Designing a minibinder against a SpoVT-AbrB domain-containing protein

The target is a SpoVT-AbrB domain-containing protein from Alphaproteobacteria.

Target sequence: MKKRQSLLDAVSEQILMATTRSYSPTKSKWITEADGNVRRVQVPIQLKKWWTQIPNGKLHLCVFSKGKPLELEPGKTAIEIEGIAELIPTLKLVHQSIELGDFDDLF

Starting binder sequence: SNSNSPYPSVKEFLMRLIRKVRARKIEGGGKDADKYEEHFRNIIDFAKKHNALSDEEIRRAEEEFRAAQ

In silico complex, binder last:
Amino acid sequence: MKKRQSLLDAVSEQILMATTRSYSPTKSKWITEADGNVRRVQVPIQLKKWWTQIPNGKLHLCVFSKGKPLELEPGKTAIEIEGIAELIPTLKLVHQSIELGDFDDLF
Amino acid sequence: SNSNSPYPSVKEFLMRLIRKVRARKIEGGGKDADKYEEHFRNIIDFAKKHNALSDEEIRRAEEEFRAAQ
Repeated sequence: MKKRQSLLDAVSEQILMATTRSYSPTKSKWITEADGNVRRVQVPIQLKKWWTQIPNGKLHLCVFSKGKPLELEPGKTAIEIEGIAELIPTLKLVHQSIELGDFDDLF
Repeated sequence: SNSNSPYPSVKEFLMRLIRKVRARKIEGGGKDADKYEEHFRNIIDFAKKHNALSDEEIRRAEEEFRAAQ
């Protein structure tokens, strides 16, 4: 299902963001300048981290589909993670769970 | 103070995944059993490594998963 694959790709991107220190991907874009010339430029891809550090040192991780957080349980949109050491393992487990269809009822 | 918050703990998330993989095993009727067994094991290994579930919670989850048909 394309929705499942799109979510998997997004989780893989989050894992790359979490594991790669200077991750700043770009994409090619064709622009038309004021003189009418068309040229290719590289522009940064805007990336939204799915995790937020909260004041007590814990992390909140949301799983986003099409810009909106999924409700993992009724009324619950985030996972509270005890610290940064658990972030990458949690993301990998989310990835596997999506692959096996555990998130299909949330689309 | 946040038991009903929109922010479930890792424990609550793991318990959700355990319910889901058990349901998938039952729904599959034996099909893809190796995939569900591997996923369940990965969940339990995560829980042990990060002390996210107690020994009793793990034993219960393993018993229920093994009993699922």

All structures and outcomes below come from a structural model, so they are plausible predictions that no measurement has confirmed.

The first variant carries R16S, in the binder's first helix, and is expected to enhance affinity over the starting design. The arginine lies against target L72 and E73 and hydrogen bonds to the L72 backbone, whereas serine hydrogen bonds to E73. Nearby, binder F13 gains contact with target L72 and T90, and binder K20 trades its salt bridge to target D105 for contact with F103. Removing the long side chain may let the helix settle differently. This variant becomes the current lead.

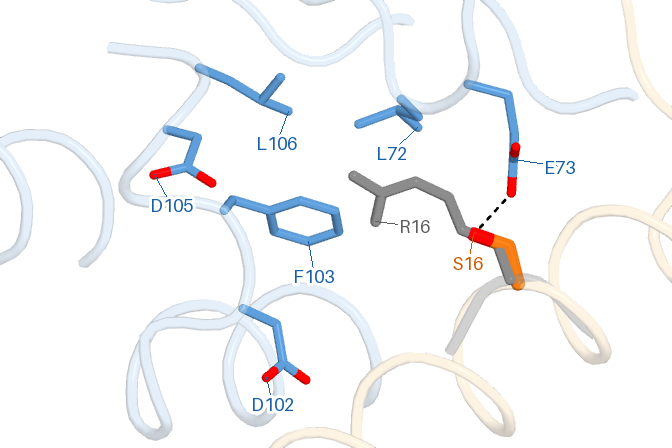
R16S with target L72, E73, D102, F103 and D105, showing the old side chain in gray, the new one in orange and target residues in blue. Here and below, any dashes link polar atoms that lie close in one sampled model; only those that persist from model to model count as bonds in the text.

F46M, in the second helix, leaves predicted affinity about the same. Methionine keeps the phenylalanine's contacts with target P89 and L93 and also reaches T90. A flexible hydrophobic chain can apparently cover this patch as well as a ring does. The current lead keeps F46.

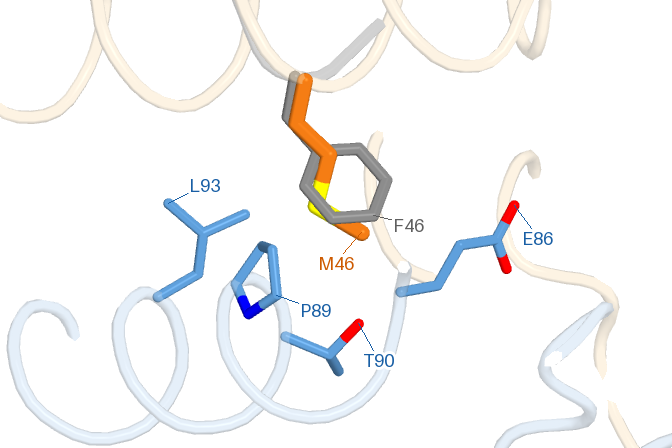
F46M beside target E86, P89, T90 and L93.

The substitution H39F is predicted to stabilize the complex. Both rings sit on the second helix against target L93, Q96, S97 and L100, but phenylalanine gives up the histidine's hydrogen bonds to Q96 and S97. Burying a polar group costs it its bonds to water, so those hydrogen bonds may bring little net benefit, and a nonpolar ring may suit the flanking leucines in this design. H39F joins R16S in the current lead.

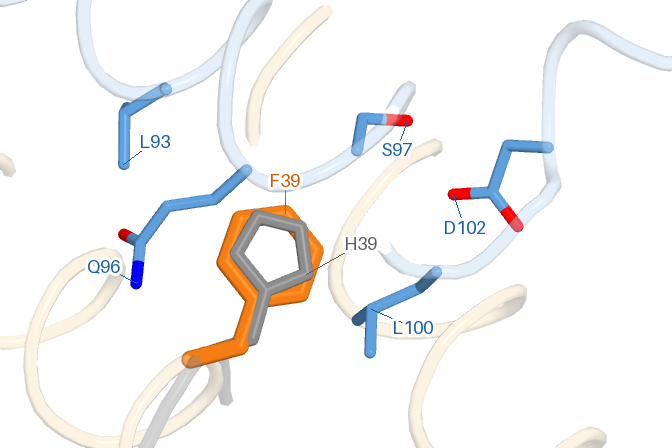
H39F among target L93, Q96, S97 and L100.

With S9T, in the binder's N-terminal loop, expected affinity is essentially unchanged. Serine only grazes target E80, and threonine brushes I79 as well. The added methyl group seems to find little to hold, and the substitution is not kept.

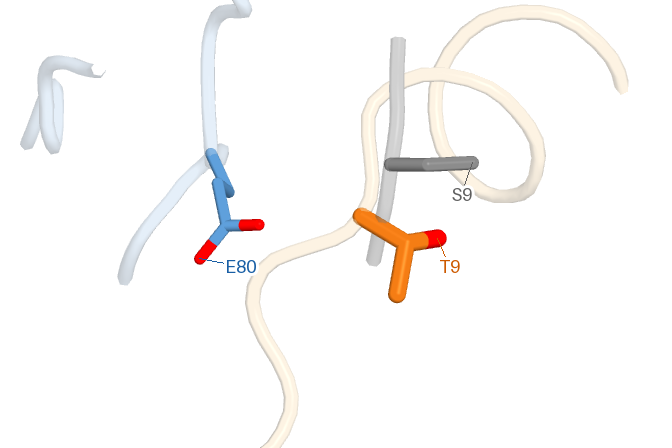
S9T next to target E80.

The double substitution Y7V/F39L is predicted to destabilize the complex greatly. In the loop, valine retains the tyrosine's contacts with target H60 and A78 and adds I79 and E80. On the second helix, leucine still meets target Q96 and L100 but loses L93 and S97, while binder R24 loses its hydrogen bond to the target L100 backbone. Both substitutions replace a broad ring with a smaller branched group, which may fit less snugly, but their effects cannot be separated. Neither is carried forward.

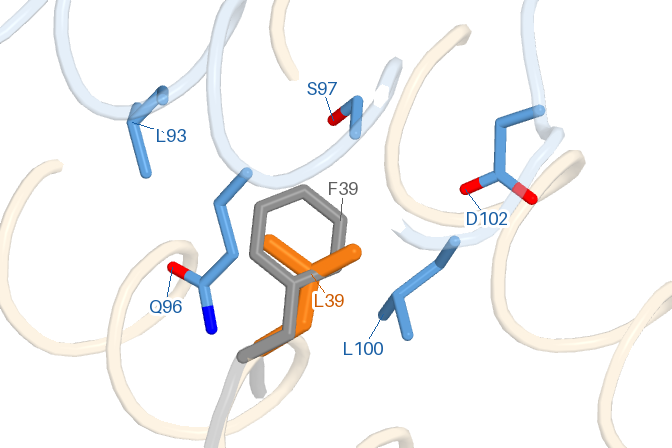
F39L, from Y7V/F39L, with target L93, Q96, S97 and L100.

E38M has no appreciable effect on predicted stability. Glutamate and methionine alike make only glancing contact with target Q96 from the second helix, although binder Y7 now touches target T77. A hydrophobic side chain probably gains little where so little of it meets the target. E38 stays.

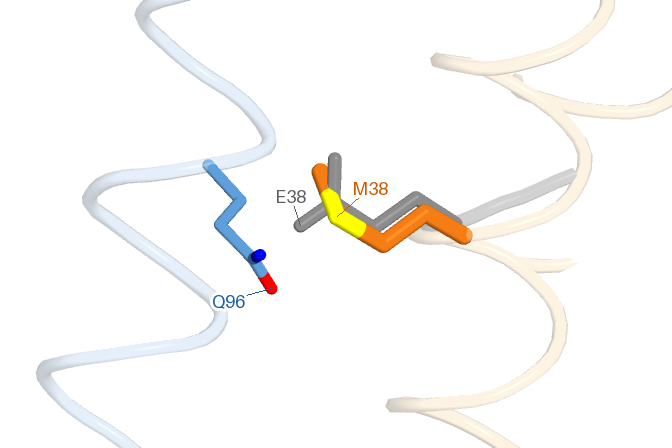
E38M near target Q96.

Affinity is expected to hold steady with F46H. Histidine preserves the ring's contacts in the current lead, with target E86, P89, T90 and L93, and adds a hydrogen bond to E86. That bond may simply repay the cost of placing a more polar ring against proline and leucine. The current lead is unchanged.

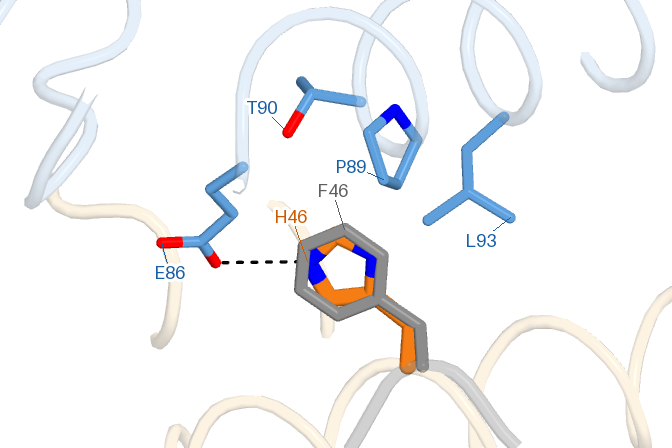
F46H with target E86, P89, T90 and L93.

F13Q, in the first helix, is expected to reduce affinity sharply. The phenylalanine rests on target I79, T90 and V94, a largely nonpolar surface where a strand meets a helix. With glutamine, the binder cannot be placed reliably on the target, so there are no new contacts to interpret. A flexible polar amide is presumably a poor match for this surface, and F13 is retained.

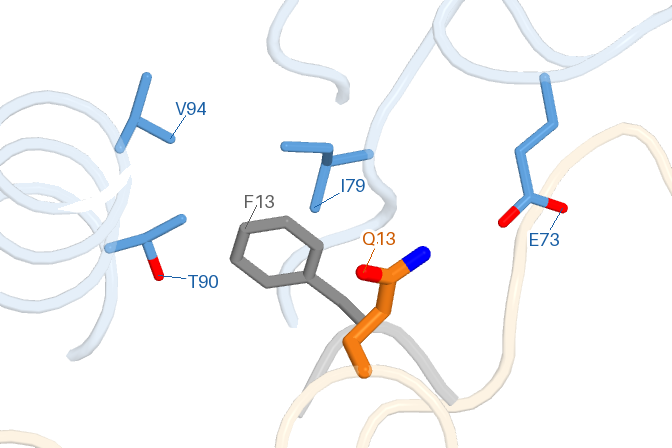
F13Q with target E73, I79, T90 and V94.

F46W is predicted to destabilize the complex severely. Tryptophan still touches target E86, P89 and L93 and loses T90, a change that hardly explains so large an effect. Since methionine and histidine are both tolerated here, the likeliest inference is that the double ring is too bulky to seat well. The variant is set aside.

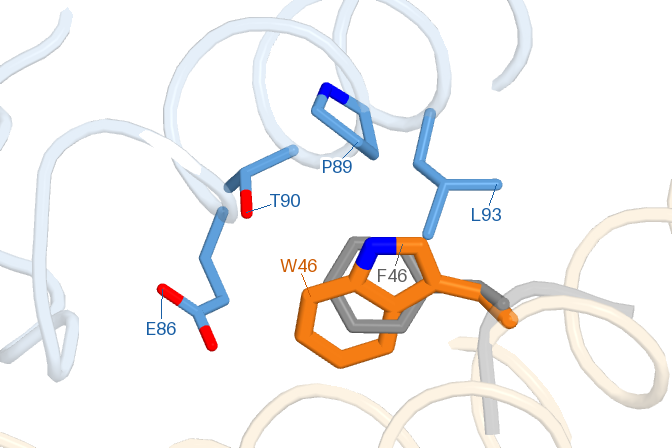
F46W against target E86, P89, T90 and L93.

For F13H, predicted affinity is close to that of the current lead. Histidine stays on target I79 but no longer reaches T90 or V94. Set beside the glutamine result, this suggests that a flat aromatic ring matters more at this position than strict hydrophobicity. With no gain, the current lead keeps phenylalanine.

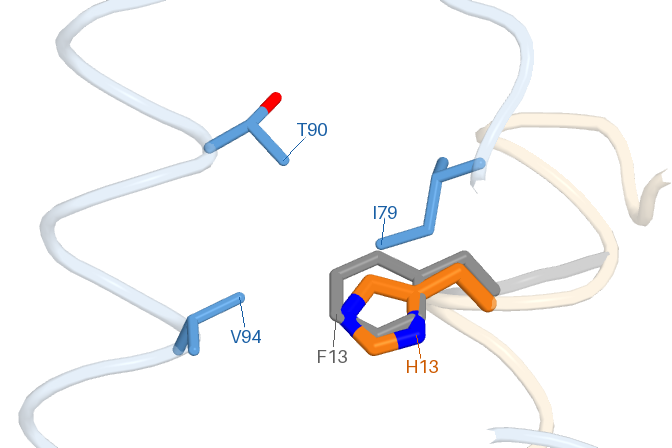
F13H facing target I79, T90 and V94.

The loop substitution Y7F is predicted neither to stabilize nor to destabilize the complex. Phenylalanine lies against target H60 and A78 just as tyrosine does, so the hydroxyl group appears dispensable. Y7 remains.

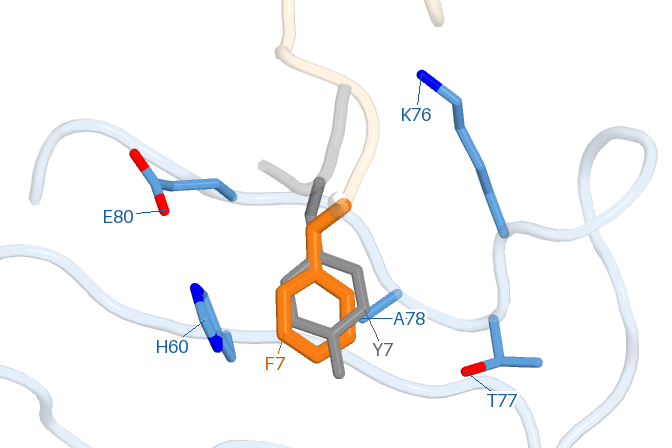
Y7F with target H60, K76, T77, A78 and E80.

S5K, earlier in the same loop, makes little difference to expected affinity. Either side chain only skims target K76. Two lysines might repel, but at this loosely engaged position they can probably point apart into solvent. The substitution is not adopted.

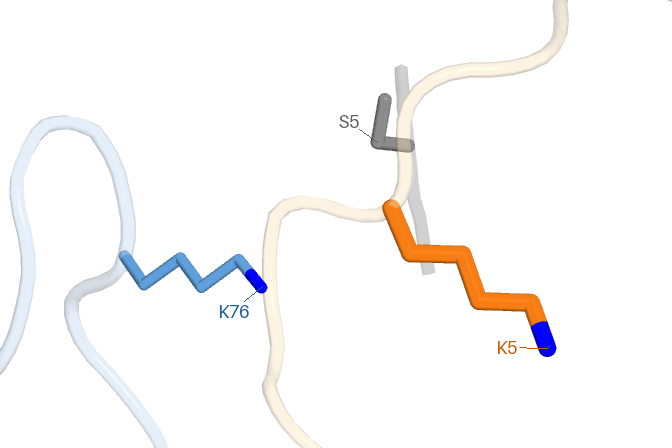
S5K beside target K76.

Predicted stability stays about level with Y7W. Tryptophan keeps the contact with target A78 and loses the one with H60. This loop position seems to have room for a large ring, unlike binder position 46, but the extra size brings no advantage and tyrosine is kept.

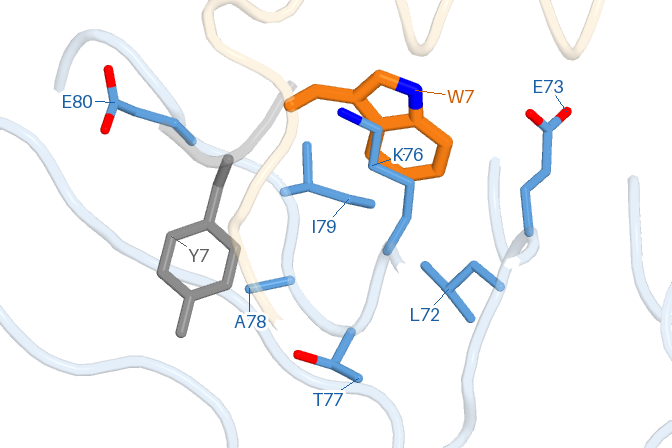
Y7W near target K76, T77, A78, I79 and E80.

I43R, in the second helix, is expected to reduce affinity substantially. Isoleucine has only marginal contact with target L93, whereas arginine forms a salt bridge with target D102. Binder V10 and F13 gain contacts, but binder S16 loses its hydrogen bond to target E73, binder K20 leaves target D102, and binder R24 loses its bond to the target L100 backbone. The arginine may compete for D102, or disturb the packing between the binder's helices. A new salt bridge has to be weighed against what it displaces, and I43 stays.

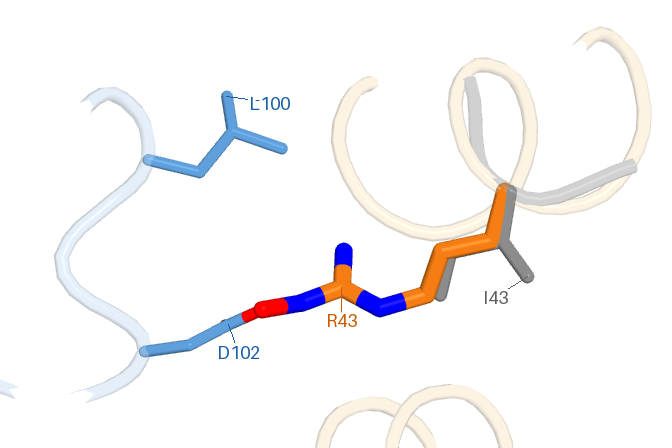
I43R with target L100 and D102, the old binder laid onto the new pose.

N42S is neutral for predicted affinity. Serine hydrogen bonds to target Q96 from the second helix, as asparagine does, so either small polar side chain seems able to serve. The current lead retains N42.

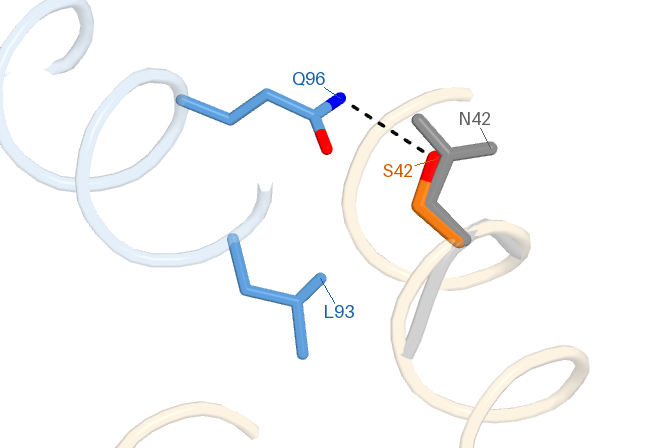
N42S with target L93 and Q96.

Together, P8L/H50F are predicted to stabilize the complex strongly. In the loop, proline contacts target K76, while leucine also reaches L72, E73 and I79. Binder position 8 keeps its backbone hydrogen bond with target E80 and adds one with A78, plausibly because leucine has the amide hydrogen that proline lacks. Binder S3 gains a backbone hydrogen bond to target K76, and binder V10 loses its own to target E80.

On the second helix, H50 touches only target E86, whereas phenylalanine extends over A85 and P89 too. Both substitutions appear to cover more nonpolar surface, and because they arrive together, neither can be credited alone. Both enter the current lead.

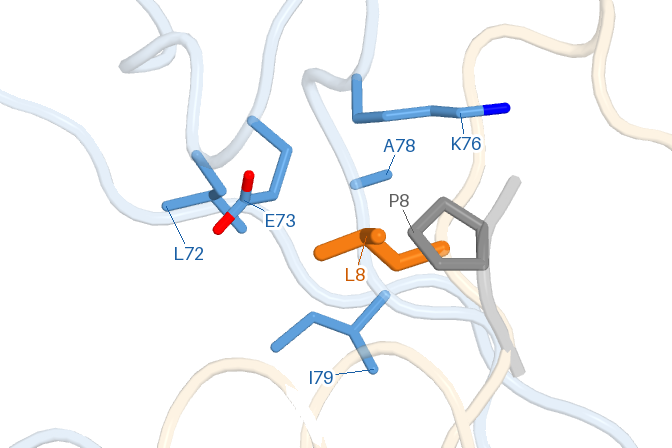
P8L, from P8L/H50F, with target L72, E73, K76, A78 and I79.

S16A leaves expected affinity much as it is. Alanine cannot make the serine's hydrogen bond to target E73, though it still rests against that residue. The earlier benefit of R16S therefore probably owes more to removing arginine than to adding a hydroxyl group. S16 is kept.

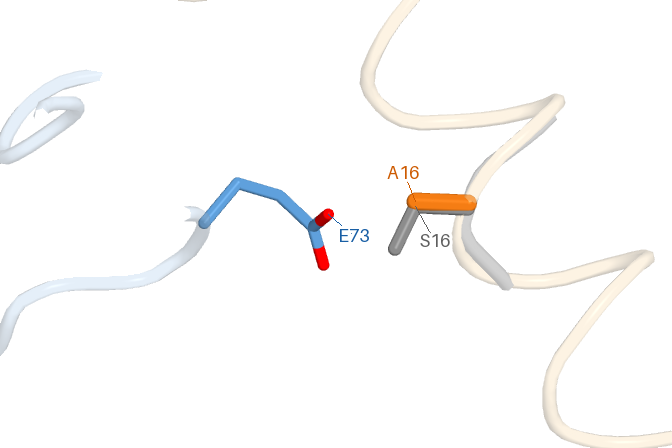
S16A next to target E73.

The pair F39H/N51D produces no clear shift in predicted stability. Histidine restores the hydrogen bonds to target Q96 and S97 while keeping contact with L93 and L100. Binder position 51, in a loop, has no lasting contact with the target as either residue. Elsewhere, binder L17 gains target F103, while binder F13 loses target L93 and binder K20 loses its salt bridge to target E73. The contacts do not explain why reversing H39F costs nothing evident here; the preference may depend on the rest of the design, or N51D may offset it. Neither substitution is adopted.

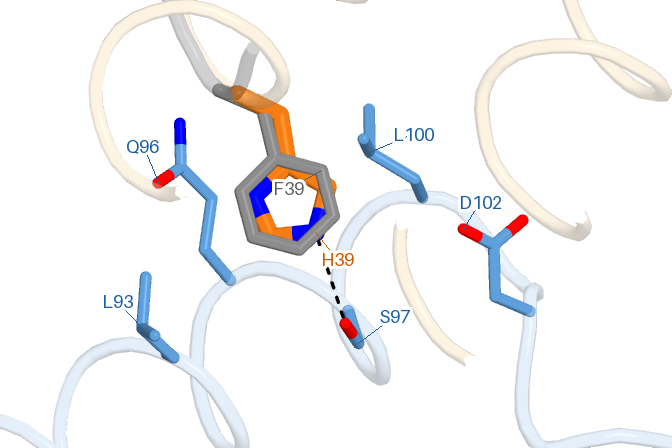
F39H, from F39H/N51D, with target L93, Q96, S97 and L100.

The best design overall carries P8L/R16S/H39F/H50F. Its interface is modelled with confidence, and the combined substitutions are expected to enhance affinity greatly over the start.

Final binder sequence: SNSNSPYLSVKEFLMSLIRKVRARKIEGGGKDADKYEEFFRNIIDFAKKFNALSDEEIRRAEEEFRAAQ

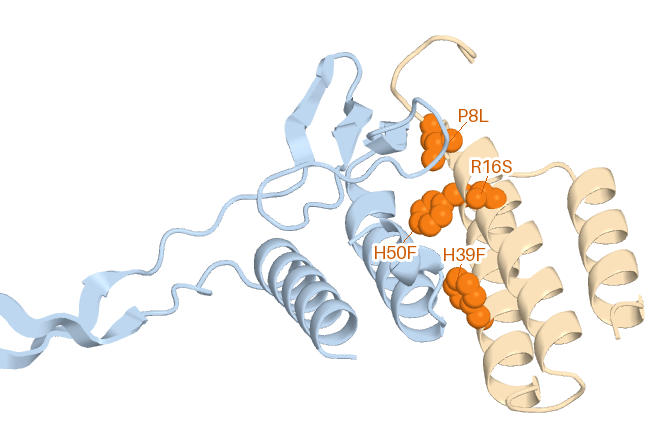
The whole final complex, with the target in pale blue, the binder in pale orange and the side chains that differ from the start as orange spheres.

The predictions favor a binder that pairs its N-terminal loop with the target backbone from T77 to E80 and lays medium-sized rings along the target helix from A85 to L100. In the binder loop, position 7 accepts tyrosine, phenylalanine or tryptophan. Leucine at binder position 8, reaching target L72 and I79, is favored in combination with phenylalanine at binder position 50, over target A85 and P89.

On the binder's helices, position 13 appears to need a ring, phenylalanine or histidine, against target I79. Binder position 16 does best with a small residue, serine or alanine, beside target E73. Phenylalanine suits binder position 39, between target L93 and L100, although histidine matches it in the later design alongside N51D. Binder position 46 takes phenylalanine, methionine or histidine over target P89 and L93. Polar contacts border this surface: asparagine or serine at binder position 42 bonds to target Q96, and binder K20 and R24, which are never varied, form salt bridges with target E73 and D102 respectively.

The predictions disfavor glutamine at binder position 13, arginine at 16 or 43, tryptophan at 46, and the combination Y7V/F39L. The substitutions tried at the peripheral positions 5, 9 and 38 offer little. Against this target, a side chain that fits the available surface is generally expected to do more for affinity than an extra side-chain hydrogen bond or salt bridge.